The surface this binder covers is a patch of leucines and methionine, edged with charged side chains and spread over two helices and the loop between them. It belongs to dephospho-CoA kinase from a Thermoproteota archaeon. Every structure here is modeled, and every verdict on binding is a prediction from those models, not a measurement.

Target: MTRHALRSVRRRVPGAYRYVMLVGLPGCGKSAVASILRDELGYEVIDMSDLVKEEARRRGRGVDRESLRKTGEELRREMGRSAVAKLVLKKIRELEGEAPRPGYVISGIRNQEEVDEIKAAFGDEAVCVAIHTPKRLRYLRMLRRGRRGFDAPTMEEMERQDRREVEFFRMGEPFILADELIVNSGSLEELRSRALAVVLRIPGG

Starting binder: SEEVKREIAETDQKMQDLARELRGYARALDRLERSPSGSERAMRAIRRRMRELDRRFDEARAVLIRLLEQELREQEEERARQ

The predicted pose of the binder on its target:
């Protein structure tokens, strides 16, 4: 196999974090970091909200807001606050059974129990990365993207959602307790450099 | 500036008011669509009004985007002077 073919089939990077959990408020850049790790390192992206959607469908529901809320409540009742993290572990086992992956990005962490569950499974190969973007910049980016189909959220709606993430889902705990912090207030290139430095464990980024 | 912050709040309030009005019309449209005697003429009028409100919402959103960009530029300029 040529050197180019070997680079196309991404191999595990020795010493790098293999299981990267992302935590942060809506609009902080979790998708951008996930894309960077996928495109640069070949990491598999697992979006935790997608797993809840899959479970709602398995239970005979749609994926509207009320159906997803009900499904999430049932999962937490059945398997505890780390329920969706347990679905992530199952998904990773399935993917590894198909073919080895260089690593995984787990997007959508909402509570510390989820982080603890994943760290218990993977030890020091797992890292929790908090991503922070200043509030007004997050709102500006969300307004520019038109994230809600025909209607963008108002700033008041975005502020309410921020409070819900912290107060109801308890996202503040995994954010404060994260192993690493990325401040996403600058260019995409700056974000790329920082994300790679963290995951590859490169000093100074 | 305090003027930009005031304009941001005013523009977001306009967006909130437009969104509330749009949701009211969406509810009315949903009720008419479910009604056996729902008027097609009434439904067309409601859809027309909703499209106009949606345009005004997008105009306000564009203004809000420009105001937030201005606020961030002012903050960056202030930090550079310090």
């Amino acid at each position: 196999m040529t050197r180019h073919a070997l680079r196309s089939v991404r191999r595990r990077v020795p010493g790098a974090y293999r299981y990267v959990m992302l935590v942060g408020l809506p609009g902080c850049g979790k998708s951008a970091v996930a894309s960077i790790l996928r495109d640069e390192l070949g990491y598999e992206v697992i979006d935790m909200s997608d797993l809840v959607k899959e479970e709602a469908r398995r239970r005979g529901r749609g994926v509207d807001r009320e159906s997803l809320r009900k499904t999430g409540e049932e999962l937490r009742r059945e398997m505890g606050r780390s329920a969706v993290a347990k679905l992530v572990l199952k998904k990773i086992r399935e993917l590894e059974g198909e073919a080895p992956r260089p690593g995984y990005v787990i997007s959508g962490i909402r509570n510390q129990e989820e982080v603890d569950e994943i760290k218990a499974a993977f030890g020091d190969e797992a890292v929790c990365v908090a991503i922070h973007t200043p509030k007004r910049l997050r709102y500006l980016r969300m307004l520019r993207r038109g994230r809600r189909g025909f209607d963008a959220p108002t700033m008041e709606e975005m502020e309410r959602q921020d409070r819900r993430e912290v107060e109801f889902f308890r996202m503040g705990e995994p954010f404060i307790l994260a192993d690493e912090l990325i401040v996403n207030s600058g260019s995409l290139e700056e974000l790329r450099s920082r994300a790679l430095a963290v995951v590859l464990r490169i000093p100074g980024g | 500036s305090e003027e930009v912050k005031r304009e941001i709040a005013e523009t977001d309030q306009k967006m909130q008011d437009l969104a509330r009005e749009l949701r009211g019309y969406a509810r009315a449209l949903d009720r008419l669509e479910r009604s056996p005697s729902g008027s097609e003429r009434a439904m067309r009028a409601i859809r027309r009004r909703m499209r106009e409100l949606d345009r005004r919402f997008d105009e306000a959103r564009a203004v809000l985007i420009r105001l937030l960009e201005q606020e961030l530029r002012e903050q960056e300029e202030e930090r550079a002077r310090q």

The binder has 82 residues, so any residue numbered above that is the target's. Each candidate is made from, and compared with, the best design so far, called the reference.

Problem: True or false: Q16K/R23Q/D58A weakens predicted binding.

Solution: True, it weakens, and the reference stays. On the binder's first helix, Lys16 gains a salt bridge to the target's Glu156 but loses the packing Gln16 had against Thr154. Gln23 gives up Arg23's salt bridge to Glu157, while position 58 makes no steady contact either way. Ile8 and Phe57 also lose packing, so the new charge pair apparently cannot cover the losses.

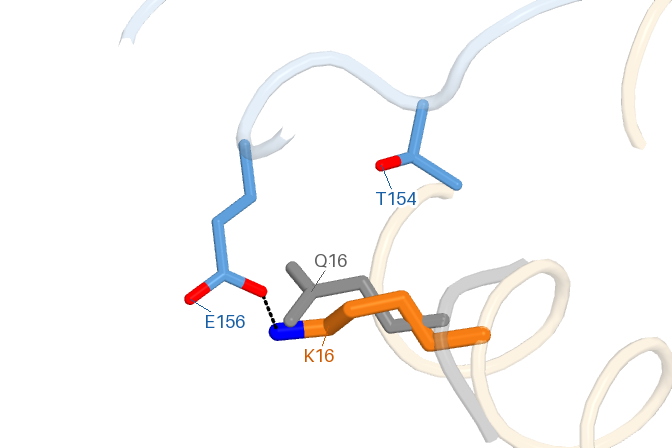
Q16K beside target Thr154 and Glu156, with the old side chain gray, the new one orange and target residues blue. These views use one predicted model apiece and draw its polar contacts as dashes; a bond that most other predictions lack is treated as absent in the text.

Problem: In your opinion, does R61I/L64M/L68F push predicted affinity up or down?

Solution: Far down, with no reliable docking. On the reference's second helix, Arg61 hydrogen-bonds to the backbone of target Leu143, which isoleucine's side chain cannot do. Leu64 and Leu68 both rest on Met155, where differently shaped replacements may fit poorly.

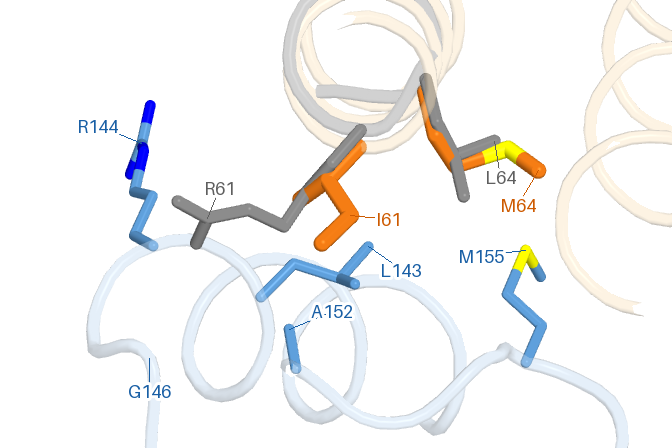
R61I/L64M overlaid on the reference pose, near target Leu143, Ala152 and Met155.

Problem: Is D12Q/Q16R/I65L/E69K a predicted upgrade?

Solution: No, a large downgrade, and its position is uncertain. The binder's Asp12 normally hydrogen-bonds to the backbone of Met155 and Glu156, a job suited to a short, negative side chain. Lys69 also puts a positive charge where Glu69 paired with Arg144. Either could matter.

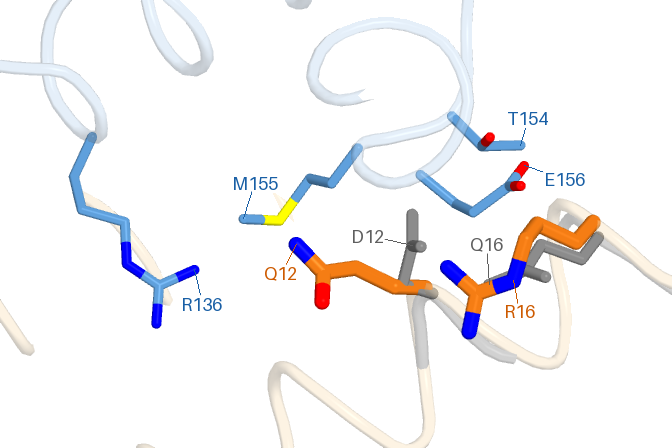
D12Q/Q16R overlaid on the reference pose, near target Thr154, Met155 and Glu156.

Problem: True or false: Q16E/R61K/I65L lowers predicted affinity.

Solution: True, sharply, and no convincing complex emerges. Glu16 would bring negative charge beside the target's Glu156. Lysine keeps Arg61's charge but lacks its broad hydrogen-bonding tip, and leucine reshapes the side chain lying against Leu140, Leu143 and Arg144.

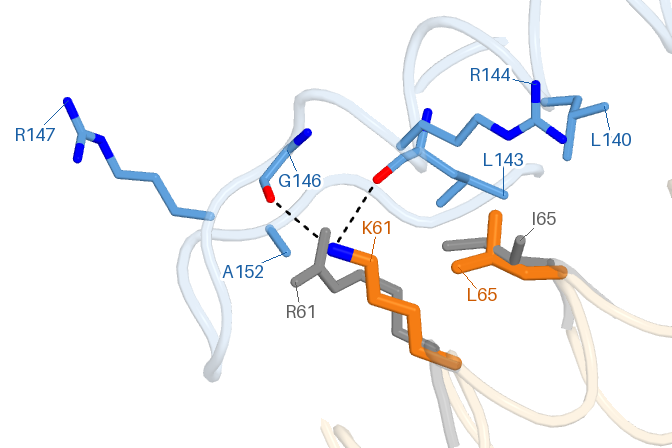
R61K/I65L near target Leu140, Leu143 and Arg144.

Problem: Which way would you expect D12K/Q16H/E71D to move affinity?

Solution: Steeply down in the prediction, with the binding geometry unresolved. Lys12 reverses the charge of the binder's backbone-binding aspartate, His16 alters the contact with Thr154 and Glu156, and Asp71 may be too short to keep Glu71's salt bridge to Arg136.

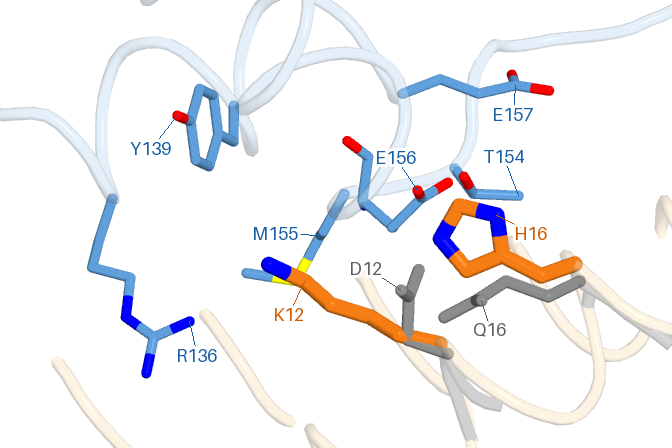
D12K/Q16H overlaid on the reference pose, near target Thr154, Met155 and Glu156.

Problem: Does L64K/E69N/E71D count as an upgrade in the model?

Solution: No, a major downgrade that cannot be placed with confidence. Lys64 would push a charge against the target's oily Leu143 and Met155, which is usually costly. Neutral Asn69 cannot keep the salt bridge to Arg144.

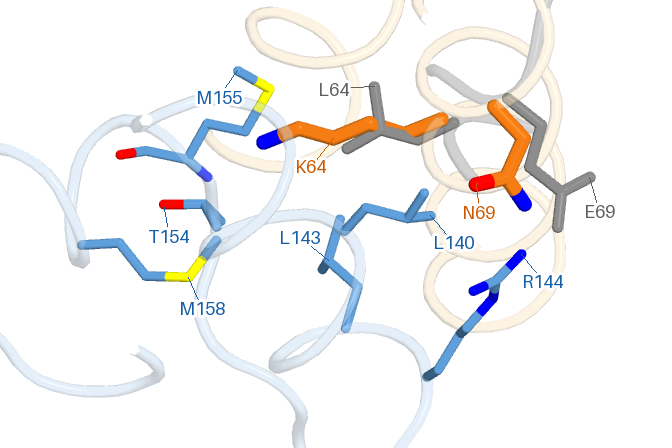
L64K/E69N overlaid on the reference pose, near target Leu143, Arg144 and Met155.

Problem: True or false: M15F/R23H/D54T/E71L makes a weaker predicted binder.

Solution: True, much weaker, with no dependable fit. The mutations remove the charges that paired with target Glu157 and Arg136, and put a rigid ring where Met15 touched Thr154. Asp54 only grazed Phe150, so it seems a less likely cause.

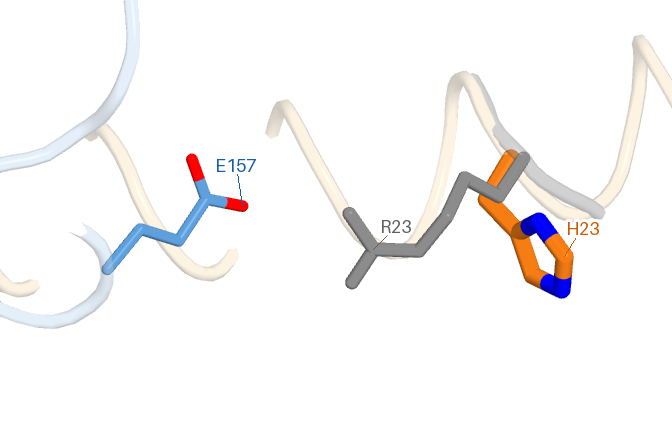
R23H overlaid on the reference pose, near target Glu157.

Problem: What is your guess for Q16E/R61L/E71R: predicted affinity up or down?

Solution: Well down, and the docking is doubtful. The binder would now present like charges to the target twice, Glu16 to Glu156 and Arg71 to Arg136. Leu61 also lacks arginine's means of bonding to the Leu143 backbone.

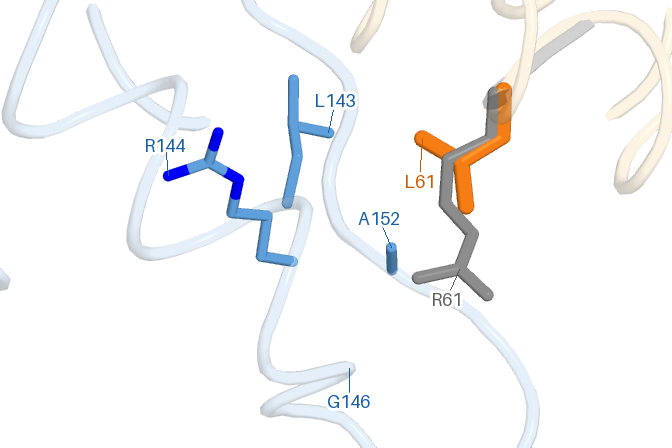
R61L overlaid on the reference pose, near target Leu143 and Ala152.

Problem: Would R23A/R61G/L64M/E71R be a computed upgrade?

Solution: No, a severe downgrade without a trustworthy placement. Glycine removes the side chain that packed against target Leu143 and Ala152, and may loosen the binder's helix. Ala23 and Arg71 cannot maintain the original salt bridges either.

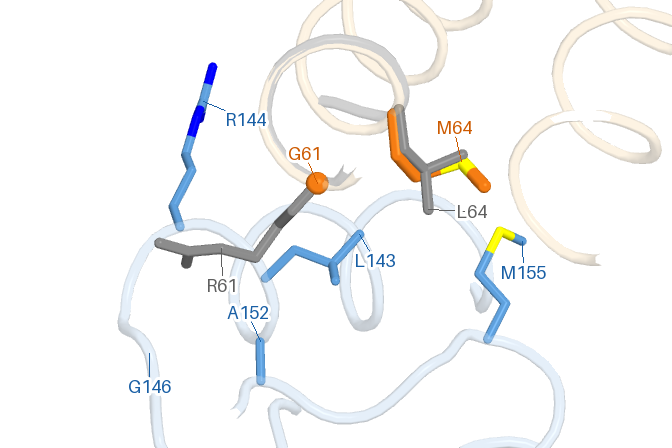
R61G/L64M overlaid on the reference pose, near target Leu143, Ala152 and Met155.

Problem: True or false: R61Y/I65Q/E71Y reduces modeled binding.

Solution: True, greatly, leaving the arrangement unclear. Polar Gln65 probably suits the target's Leu140 and Leu143 less well than isoleucine does. Tyrosines can hydrogen-bond, but reproduce neither Arg61's flexible reach nor Glu71's charge.

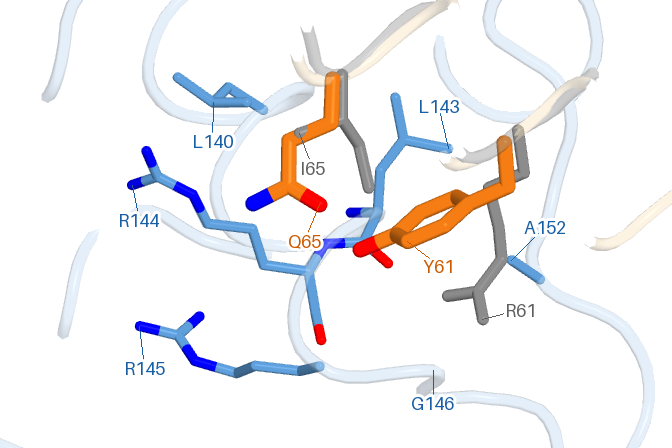
R61Y/I65Q overlaid on the reference pose, near target Leu140, Leu143 and Arg144.

Problem: Do you think D12Q/D58N/E69R/E71M raises or lowers predicted affinity?

Solution: It lowers it drastically, and the model settles on no clear pose. All four mutations remove negative charge, and Asp12, Glu69 and Glu71 each had polar partners on the target. Arg69 may also repel Arg144.

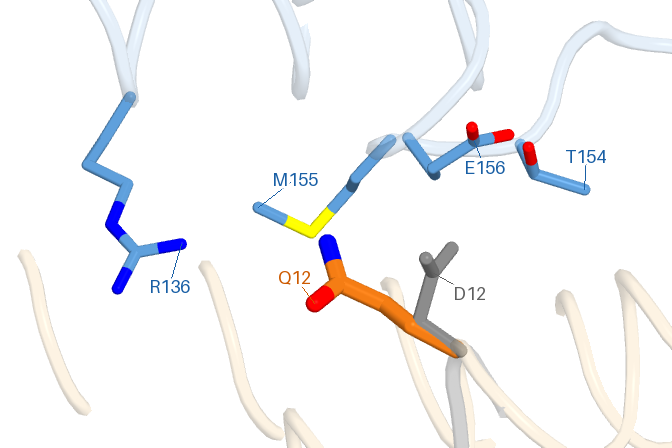
D12Q overlaid on the reference pose, near target Thr154, Met155 and Glu156.

Problem: Is R23F/F57H/L64Q/I65L an upgrade, by prediction?

Solution: No, a big downgrade, with little certainty about where it sits. His57 and Gln64 make two hydrophobic contacts more polar, one against target Ala152 and Thr154, the other against Leu143 and Met155. Phe23 cannot pair with Glu157.

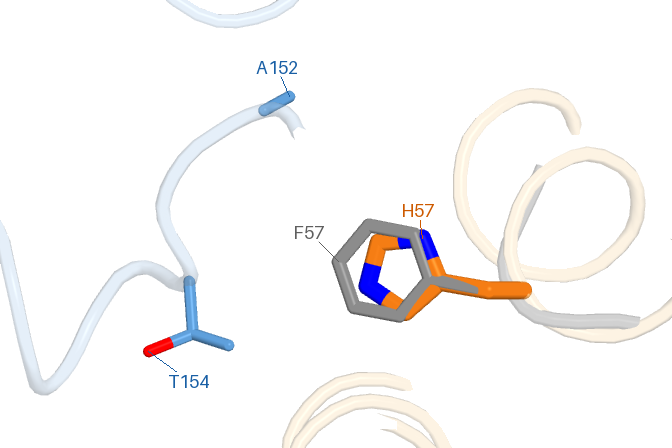
F57H overlaid on the reference pose, near target Ala152 and Thr154.

Problem: True or false: F57Y/D58M/I65L weakens computed binding.

Solution: True, so the starting design remains the reference. Tyr57 trades phenylalanine's packing for a hydrogen bond to the Ala152 backbone, and Met58 merely brushes Arg147 and Arg148. Leu65 loses Ile65's contact with Leu140, and Glu69 stops packing against Arg144. Those losses may outweigh the gains, which include Asp54 bonding to the Gly149 backbone and Arg61 touching Gly146.

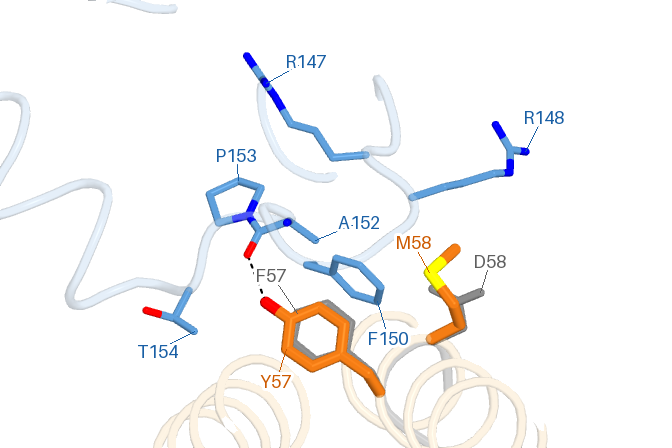
F57Y/D58M near target Arg147, Arg148, Ala152 and Thr154.

Problem: Where do you think I8A/A19L/F57Y/R79E takes predicted affinity, up or down?

Solution: Up, and this candidate becomes the reference, with all four mutations carried forward. Tyr57 again bonds to the Ala152 backbone, but now keeps the packing on Ala152 and Thr154 and adds Gly149 and Phe150. Leu19 reaches the target's Phe150, which alanine did not, as do the binder's Leu53 and Asp54. Ala8 keeps only a faint touch on Met155, and position 79 stays out of contact. Covering Phe150 plausibly helps, though tyrosine alone cannot take the credit, having also appeared in the previous candidate.

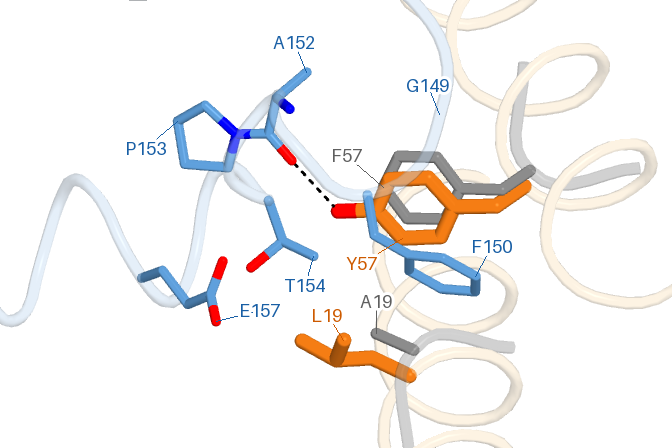
F57Y/A19L near target Gly149, Phe150, Ala152 and Thr154.

Problem: Does the model rate D12T/L22P/Y57I an upgrade?

Solution: No, a heavy downgrade with no credible binding mode. Ile57 lacks the ring and hydroxyl that engaged the target's loop, and Thr12 drops aspartate's charge. Proline replaces a leucine that lay against Phe150, and probably distorts the binder's first helix.

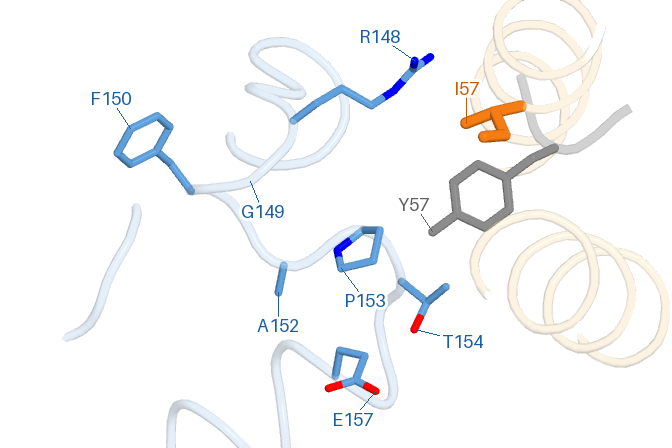
Y57I near target Gly149, Phe150, Ala152 and Thr154.

Problem: True or false: R23F/Y57E/D58Y/E69I leaves predicted binding weaker.

Solution: True, far weaker, and the pose is in doubt. In this reference Asp58 pairs with target Arg148, so the mutations remove that salt bridge along with those to Glu157 and Arg144. Glu57 also replaces the aromatic ring against the loop with a charge.

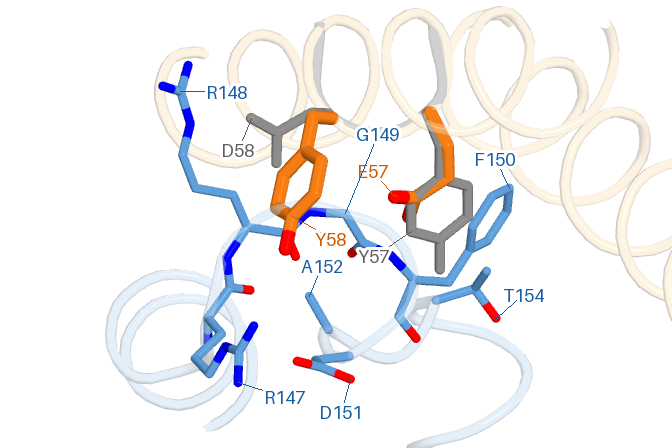
Y57E/D58Y overlaid on the reference pose, near target Arg148, Phe150 and Ala152.

Problem: Would you say L22K/D58K/A62E sends predicted affinity up or down?

Solution: Up, and it becomes the reference. Glu62 forms a salt bridge with the target's Arg147, where alanine had no steady contact. Tyr57 adds a hydrogen bond to the Pro153 backbone, and Arg61 gains one to that of Gly146. Yet Lys22 lets go of Phe150, Lys58 loses Arg148 and Gly149, and Met15, Leu19 and Arg23 lose contacts too. The new polar bonds may outweigh all this, but the contacts alone do not settle it.

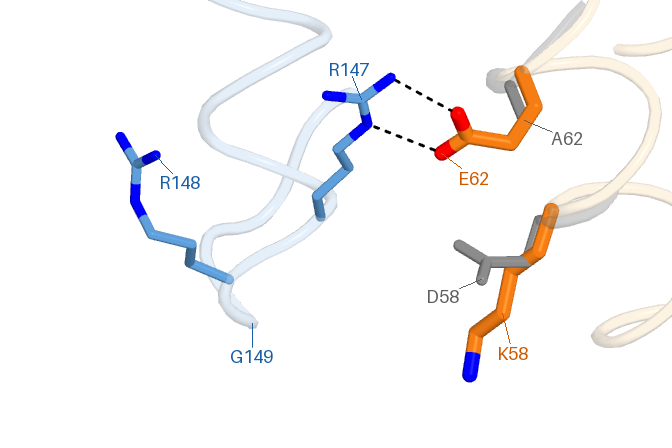
D58K/A62E near target Arg147, Arg148 and Gly149.

This candidate is the best overall. It carries I8A/A19L/L22K/F57Y/D58K/A62E/R79E, has a confidently modeled interface, and is predicted to bind far better than the starting design.

Final binder: SEEVKREAAETDQKMQDLLREKRGYARALDRLERSPSGSERAMRAIRRRMRELDRRYKEAREVLIRLLEQELREQEEEEARQ

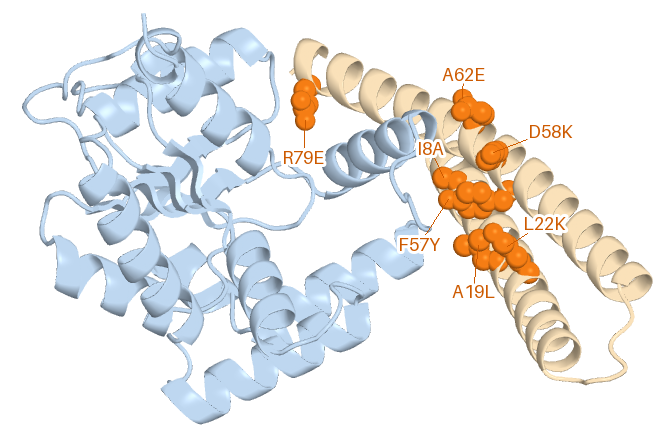
The whole final complex, with the target pale blue, the binder pale orange and side chains that differ from the start as orange spheres.

What does this target want? The predictions favor a hydrophobic stripe on the binder's second helix, with Leu64, Ile65, Leu68 and Leu72 covering the target's Leu137, Tyr139, Leu140, Leu143 and Met155. Around it they favor acidic side chains facing arginines: Glu62 for Arg147, Glu69 for Arg144 and Glu71 for Arg136. They also favor hydrogen bonds to the target's backbone, from Asp12 to Met155 and Glu156, from Tyr57 to Ala152 and Pro153, and from Arg61 to Gly146, with Gln16 resting against Thr154 and Glu156. The salt bridges to Glu157 and Arg148 appear dispensable.

The predictions disfavor polar or reshaped side chains in the stripe, lost or reversed charge at positions 69 and 71, replacements for Asp12 or Arg61, and a nonaromatic residue at 57. Because every candidate combines mutations, these preferences are inferences from the pattern, and none is isolated on its own.